Nanobody design against a CdiI C-terminal domain-containing protein

The target was a CdiI C-terminal domain-containing protein from Actinomycetes, possibly a single domain of it.

Target sequence: MDLSYWSIEEYERSWRDSLQVIFEGEERDSCLVASITDPEVSNFIFCWPLYRRGGDVIIQNSIIFLDELERGFNPLEPWSSVRPRLTVDEDGNSISEWRTSASAVRVFLGGC

The site combined helical residues near both ends of the chain, including Trp15, Ala104, Val107 and Phe108, with strand residues such as Leu32, Trp48, Trp98 and Thr100.

The binder was a 112-residue nanobody, numbered sequentially along its chain rather than by an antibody scheme.

Starting sequence: EVQLVESGGGLVQAGGSLRLSCVASGITSGLLFAAWYRQPPGNERDWVATIFGDLPMYADSVKGRFTVSRDNAKNTLYLQMNSLEPEDTATYYCWDLRYQIWGQGTLVTVSS

Here is the predicted structure of the unmutated complex.
């Protein structure tokens, strides 16, 4: 986690907002920004995409490439930059992911 | 089979320190999304701290006194508790988001 651009408070607020998105419906995509640096010095953001599918939440590890975004990155709504879930990359390799439940995510966030 | 085992609890005087450990067994990928909860006698479980990858977050009542950390080589989550107060008396539990499991808890008693 890089603190040269965002403070701990900014990461925490971003996570709270991103997680509220997955509780707004049973078919929602969001992401947690894991590390962000100044867009003037870096072309990418590390994140954990969250894909809610009914009672399930699927979690991946990913990179957002800023030059691939049509409208640029919105730090207030990072979920707008998350790509649709894929299980296989362009080289045919499986994309690492794991599954949990929406109720488990709520427990994990009980005081955050 | 995944199991979490907390240890390091005991009796300590107010102002003292303890270090709690949560050892995970049967896992292949460290404790990336984990939390500490505590249950005071006769009360509900309260959130203490969470770790998301490298981002620690704390309840207001423990900020500046408690530190969460992780040792991936040992599959162990730590809670360093300093400047303990009688109000910190509780059974402390660790919880893992990926496996959706609780440990059995370790009792901390802080005497005045």
């Amino acid at each position: 986690m890089d603190l040269s651009y965002w403070s701990i408070e900014e990461y925490e607020r971003s996570w709270r907002d991103s997680l509220q998105v997955i509780f707004e419906g049973e078919e929602r995509d969001s992401c947690l920004v894991a590390s962000i640096t100044d867009p003037e010095v870096s072309n990418f953001i590390f994140c954990w995409p969250l894909y809610r599918r009914g009672g399930d939440v699927i979690i991946q590890n990913s990179i957002i490439f800023l030059d691939e975004l049509e409208r640029g990155f919105n730090p207030l709504e990072p979920w707008s930059s998350v790509r649709p879930r894929l299980t296989v990359d362009e080289d045919g390799n499986s994309i690492s992911e794991w599954r949990t439940s929406a109720s488990a995510v709520r427990v994990f966030l009980g005081g955050c | 089979e995944v199991q979490l085992v907390e240890s390091g609890g005991g009796l300590v005087q107010a102002g003292g320190s303890l270090r709690l450990s949560c050892v995970a067994s049967g896992i292949t990928s460290g404790l990336l999304f984990a939390a500490w909860y505590r249950q005071p006698p006769g009360n509900e479980r309260d959130w203490v701290a969470t770790i998301f990858g490298d981002l620690p977050m704390y309840a207001d009542s423990v900020k500046g006194r408690f530190t969460v950390s992780r040792d991936n080589a040992k599959n162990t989550l730590y809670l360093q508790m300093n400047s303990l107060e009688p109000e910190d008396t509780a059974t402390y539990y660790c919880w893992d988001l990926r496996y959706q499991i609780w440990g059995q808890g370790t009792l901390v008693t802080v005497s005045s």

Nothing here was made or assayed; every structure and binding outcome was computed. Mutations refer to the binder, and each design was compared with the parent sequence, the best obtained up to that point.

Design 1. The mutation p.Thr50Pro replaced a CDR2 threonine that rested against target Phe108. Introduced into this binder, it was a predicted setback for binding, and no reliable complex emerged. Proline lacks both a hydroxyl and a backbone NH, so it may have removed a useful polar group or distorted the local strand.

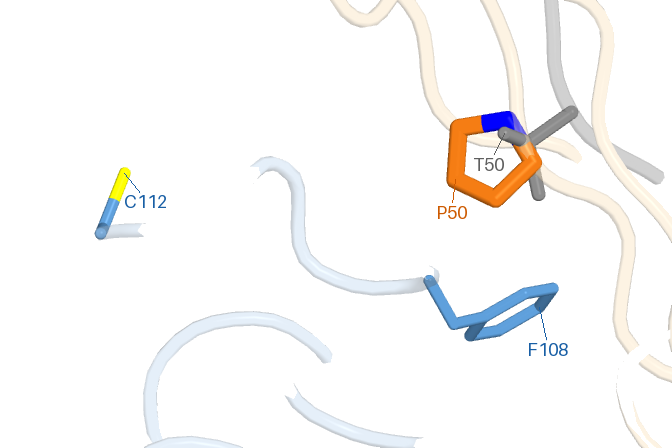
The p.Thr50Pro site with target Phe108 and Cys112; in the close-ups, old side chains are gray, new ones orange and target residues blue. Each close-up shows one of several predicted models, with close polar atoms joined by dashes; a bond that most other predictions lack is treated as absent in the text.

Design 2. In CDR3, p.Leu97Lys altered a leucine that touched target Trp98, Thr100, Ala104, Val105 and Phe108 and hydrogen-bonded to Thr100 through its backbone. The mutation was predicted to be highly detrimental to binding. The variant had no dependable placement, probably because this largely nonpolar pocket suited leucine and offered nothing to compensate a buried charge.

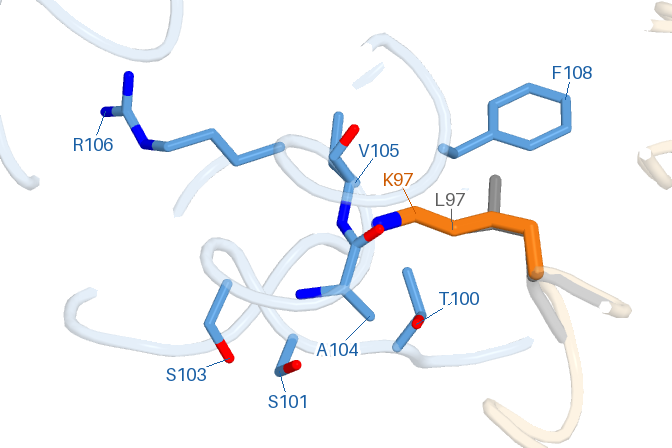
The p.Leu97Lys variant laid onto the parent pose, near target Thr100, Ala104, Val105 and Phe108.

Design 3. The neighbouring CDR3 arginine, which lay against target Trp98, was changed by p.Arg98Tyr. With tyrosine in place, the target was expected to be engaged far worse than by the parent sequence. The binding geometry became uncertain. Arginine can lay its flexible chain and positive charge over an indole ring, an arrangement that tyrosine may have failed to replace.

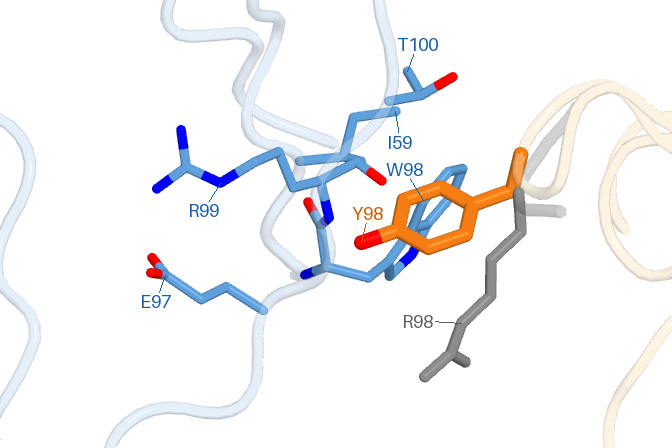
The p.Arg98Tyr variant laid onto the parent pose, near target Glu97, Trp98 and Arg99.

Design 4. The mutation p.Gln100Ile removed a CDR3 glutamine that hydrogen-bonded to target Thr100 and Ser101 and touched Ala104. The modelled interaction with the target suffered severely, leaving no trustworthy pose. An isoleucine side chain cannot form hydrogen bonds, which probably made it a poor partner for this hydroxyl-bearing patch.

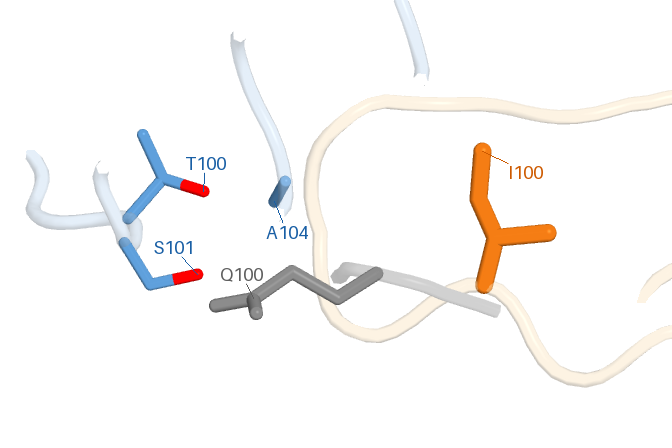
The p.Gln100Ile variant laid onto the parent pose, near target Thr100, Ser101 and Ala104.

Design 5. In CDR1, p.Phe33Ile replaced a ring that sat among target Trp48, Trp98 and Phe108. The mutation was a major setback for predicted binding, and the nanobody could not be placed with confidence. Hydrophobicity alone seemed insufficient: a shorter aliphatic side chain probably could not span this aromatic cluster.

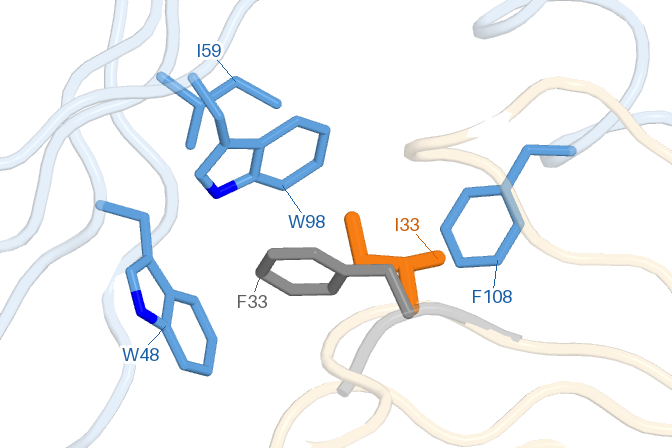
The p.Phe33Ile variant laid onto the parent pose, near target Trp48, Trp98 and Phe108.

Design 6. The mutation p.Trp95Gly removed the CDR3 indole that covered target Ala104, Val107 and Phe108. Applied to this binder, it was predicted to be strongly detrimental. No convincing complex remained. Glycine presumably left that nonpolar helix face uncovered and may also have loosened the base of CDR3.

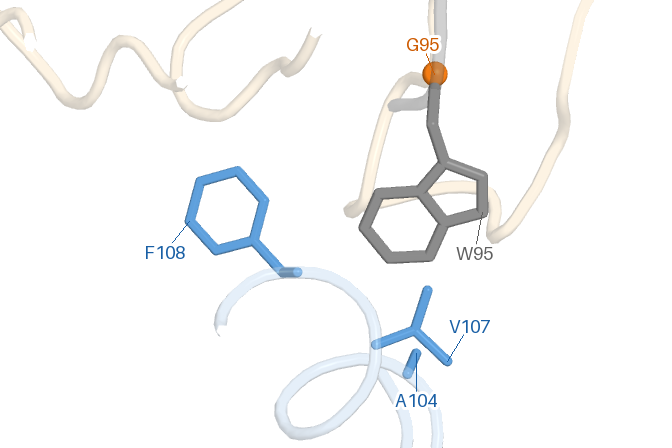
The p.Trp95Gly variant laid onto the parent pose, near target Ala104, Val107 and Phe108.

Design 7. This design combined p.Phe52Tyr and p.Leu55Asn in CDR2 with p.Arg98Trp in CDR3. Phe52 had contacted target Trp15, Leu32 and Phe108; Leu55, target Met1, Tyr11 and Trp15; and Arg98, target Trp98. With these mutations, predicted engagement was far worse than for the parent sequence, and the pose was unresolved. Both CDR2 changes brought polar groups to greasy surfaces, while the arginine was lost again, so no single cause could be assigned.

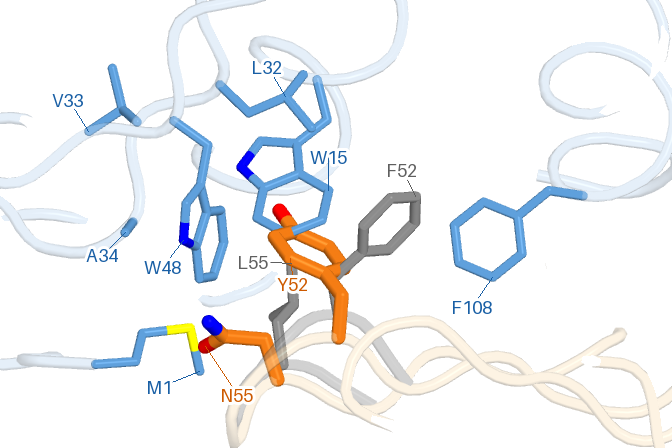
The p.Phe52Tyr and p.Leu55Asn side chains laid onto the parent pose, near target Met1, Trp15, Leu32 and Phe108.

Design 8. The mutation p.Ala34Trp enlarged a CDR1 alanine that only grazed target Phe108. The computed interaction suffered greatly, and no credible binding mode was found. There may have been no room for an indole, either against the target or within the nanobody itself.

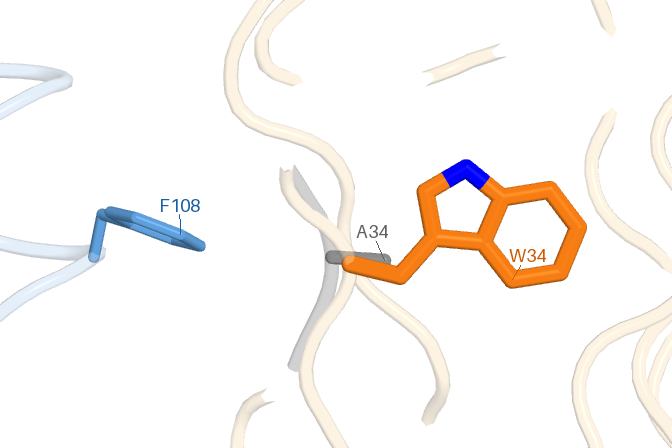
The p.Ala34Trp variant laid onto the parent pose, near target Phe108.

Design 9. In CDR2, p.Gly53Asn added a side chain where glycine had just brushed target Trp48. Introduced into this binder, it was a predicted improvement for binding, and the variant became the parent sequence. Asn53 made no persistent target contact in this model, so its contacts did not explain the gain. An effect on loop shape was possible.

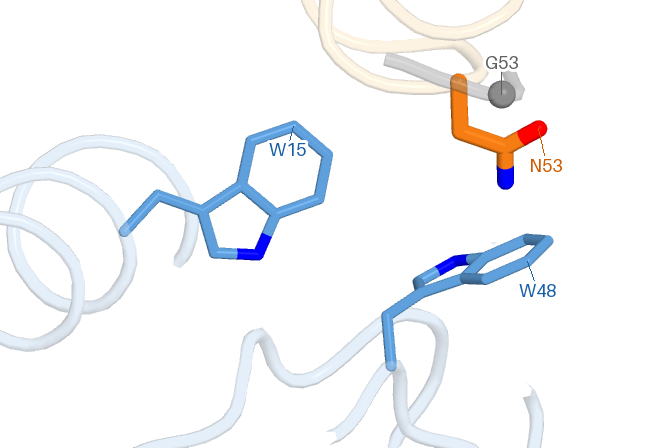
The p.Gly53Asn site with target Trp15 and Trp48.

Design 10. The mutation p.Leu32Val shortened a CDR1 leucine that had no lasting contact with the target. It was predicted to be detrimental to binding. Valine made no lasting contact either, leaving the loss unexplained, although a change here might have shifted the adjacent binder Phe33.

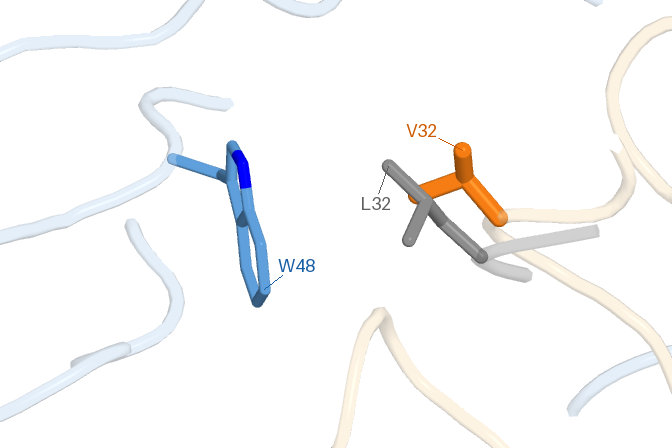
The binder's p.Leu32Val site with target Trp48.

Design 11. The mutation p.Thr50Ile replaced the CDR2 threonine, which in the current parent sequence both touched target Phe108 and hydrogen-bonded to its backbone. With isoleucine in place, the target was modelled as engaged far worse. Ile50 still touched Phe108, but the hydrogen bond disappeared, as did a contact between binder framework Trp47 and target Cys112. Together with the proline result, this suggested a need for threonine's small, hydroxyl-bearing side chain.

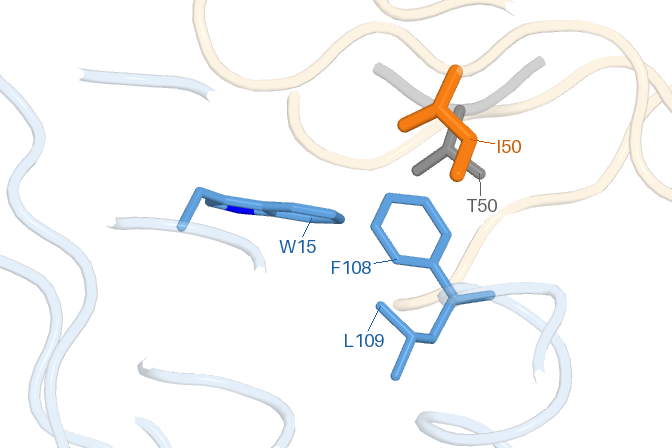
The p.Thr50Ile site with target Trp15, Phe108 and Leu109.

Design 12. Here p.Leu32Ile, p.Phe33Leu and p.Leu97Gly were made together. Binder Leu32 had no regular target partner, Phe33 met target Trp48, Trp98 and Phe108, and Leu97 filled the pocket between target Trp98 and the helix carrying Phe108. The predicted interaction suffered heavily, with no well-defined complex. Losing both the ring and the leucine plausibly hollowed out the interface, though the individual effects were not separated.

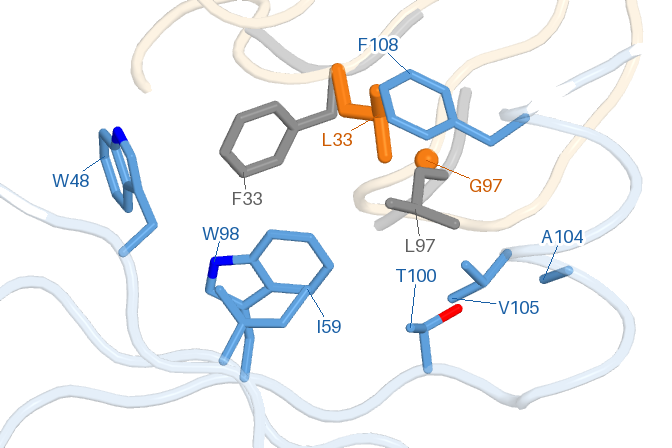
The p.Leu97Gly and p.Phe33Leu side chains laid onto the parent pose, near target Trp48, Trp98, Val105 and Phe108.

Design 13. This design combined p.Met57Arg in CDR2 with p.Trp95Gly and p.Arg98Leu in CDR3. Met57 had touched target Glu12 and Cys112; Trp95, target Ala104 and Val107; and Arg98, target Trp98. The set was a severe setback for predicted binding and yielded no reliable pose. Removing Trp95 had already been very damaging alone, so little could be inferred about the other mutations.

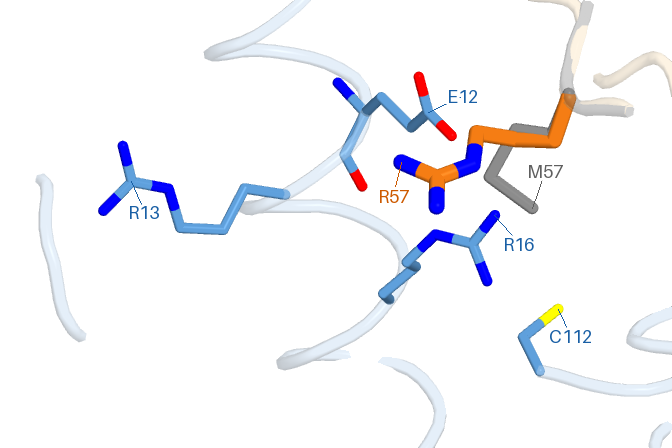
The p.Met57Arg side chain laid onto the parent pose, near target Glu12, Arg13, Arg16 and Cys112.

Design 14. The mutation p.Phe52Leu replaced the CDR2 ring that lay against target Trp15, Leu19, Leu32 and Phe108. Applied to this binder, it was predicted to be highly beneficial, and it was carried forward alongside Asn53. Leu52 kept target Trp15, Leu32 and Phe108, lost Leu19 and gained Trp48. A compact, branched hydrophobe probably fitted between these residues better than a rigid ring.

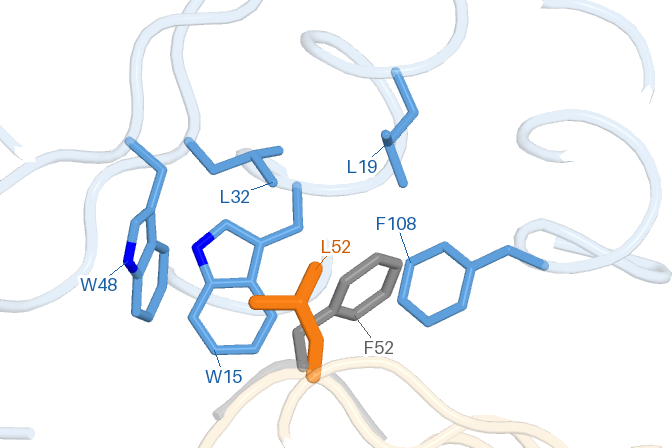
The p.Phe52Leu site with target Trp15, Leu19, Leu32, Trp48 and Phe108.

Design 15. The mutations p.Leu52Arg, p.Met57Arg and p.Leu97Asn were applied together. Leu52 had occupied the pocket by target Trp15 and Trp48, Met57 had touched target Glu12 and Cys112, and Leu97 had sat between target Trp98 and Phe108. Engagement was computed to be far worse than for the parent sequence, and no placement was convincing. Charged or polar groups in the leucine pockets were a likely cause. Arg57 might have met repulsion from target Arg13 and Arg16 despite nearby Glu12, but it was not tested alone.

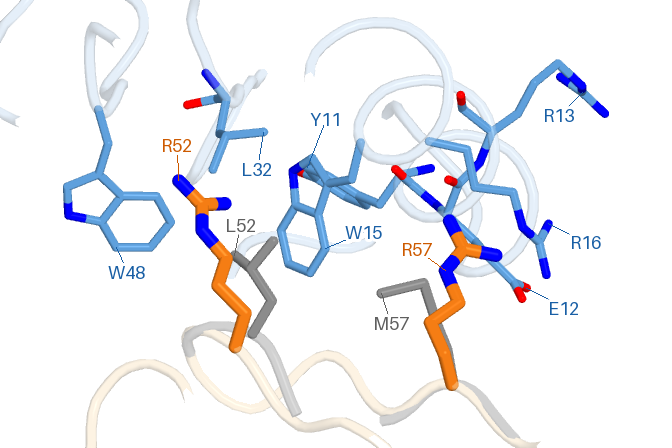
The p.Leu52Arg and p.Met57Arg side chains laid onto the parent pose, near target Glu12, Trp15, Arg16 and Trp48.

Design 16. This design joined p.Leu52Met, p.Arg98Pro and p.Gln100Tyr. Leu52 had contacted target Trp15, Leu32, Trp48 and Phe108, Arg98 had rested on target Trp98, and Gln100 had hydrogen-bonded to target Thr100 and Ser101. The modelled interaction suffered badly, and the pose could not be trusted. Proline may have bent CDR3, and tyrosine may have been too bulky to reproduce the hydrogen bonds. The effect of methionine could not be judged separately.

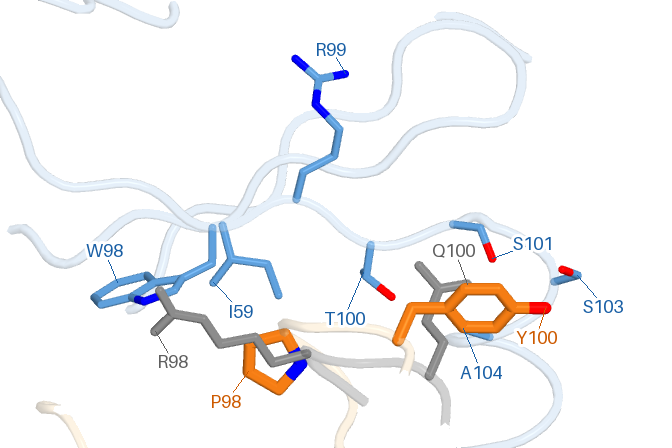
The p.Gln100Tyr and p.Arg98Pro sites with target Trp98, Thr100, Ser101 and Ala104.

Design 17. The mutations p.Leu55Val, p.Pro56Thr and p.Gln100Glu were combined. Leu55 had touched target Met1, Ile8, Tyr11, Glu12 and Trp15, Pro56 had no consistent partner, and Gln100 had hydrogen-bonded to target Thr100 and Ser101. Introduced together, they were a predicted improvement for binding, and all were kept. Val55 retained its predecessor's contacts except Tyr11, and Thr56 lightly touched target Glu12. Glu100 lay against target Thr100 and Ala104 and hydrogen-bonded to both the side chain and backbone of Ser101. A carboxylate often suits the exposed NH groups at the start of a helix, which may have helped, but no mutation could be credited individually.

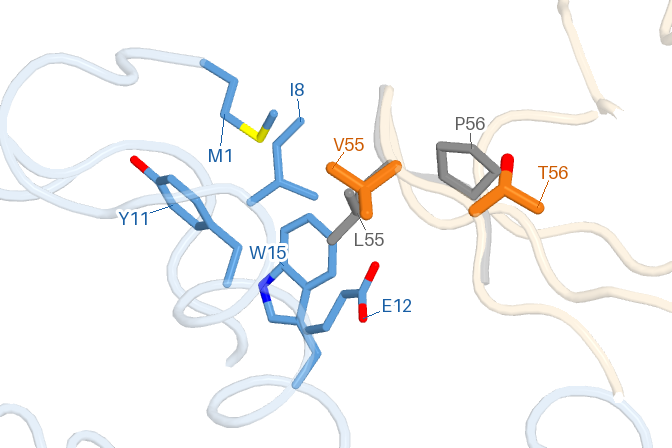
The p.Leu55Val and p.Pro56Thr sites with target Met1, Ile8, Tyr11, Glu12 and Trp15.

Design 17 was the best overall, carrying p.Phe52Leu, p.Gly53Asn, p.Leu55Val, p.Pro56Thr and p.Gln100Glu. Its predicted binding was far better than that of the starting sequence, and its interface was modelled with confidence, with Asn53 now resting against target Trp48.

Final sequence: EVQLVESGGGLVQAGGSLRLSCVASGITSGLLFAAWYRQPPGNERDWVATILNDVTMYADSVKGRFTVSRDNAKNTLYLQMNSLEPEDTATYYCWDLRYEIWGQGTLVTVSS

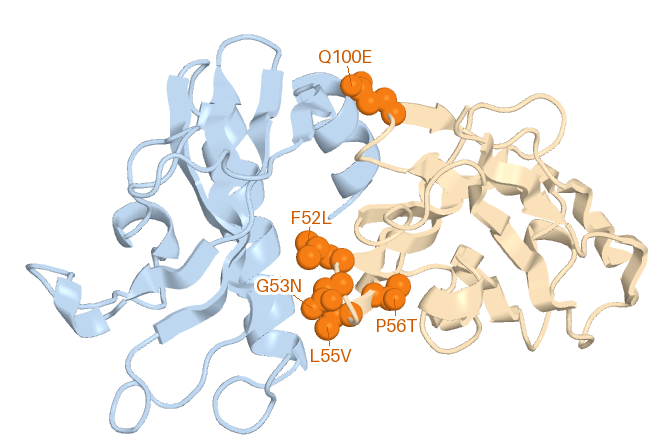
The whole final complex, with the target pale blue, the binder pale orange and side chains that differ from the start as orange spheres.

For this target, the predictions favored a closely fitted hydrophobic core around its Phe108. On the binder, that meant an aromatic ring at 33 facing target Trp48 and Trp98, leucine at 52 beside target Trp15, tryptophan at 95 over the helix bearing Val107, and leucine in the pocket at 97. Valine at 55 and methionine at 57 covered the target's N-terminal helix, while framework Tyr37, Trp47 and Trp102, which were never varied, met its C-terminal end.

The favored polar residues were threonine at binder position 50, bonded to the target's Phe108 backbone, arginine at 98 against target Trp98, and glutamate or glutamine at 100 beside target Ser101. Asparagine at 53 and the original leucine at 32 were also preferred, for reasons the contacts left unclear. The predictions argued against burying charge at 97, shrinking 33 or 95, adding bulk at 34, and replacing the polar groups at 50, 98 or 100 with nonpolar or aromatic side chains.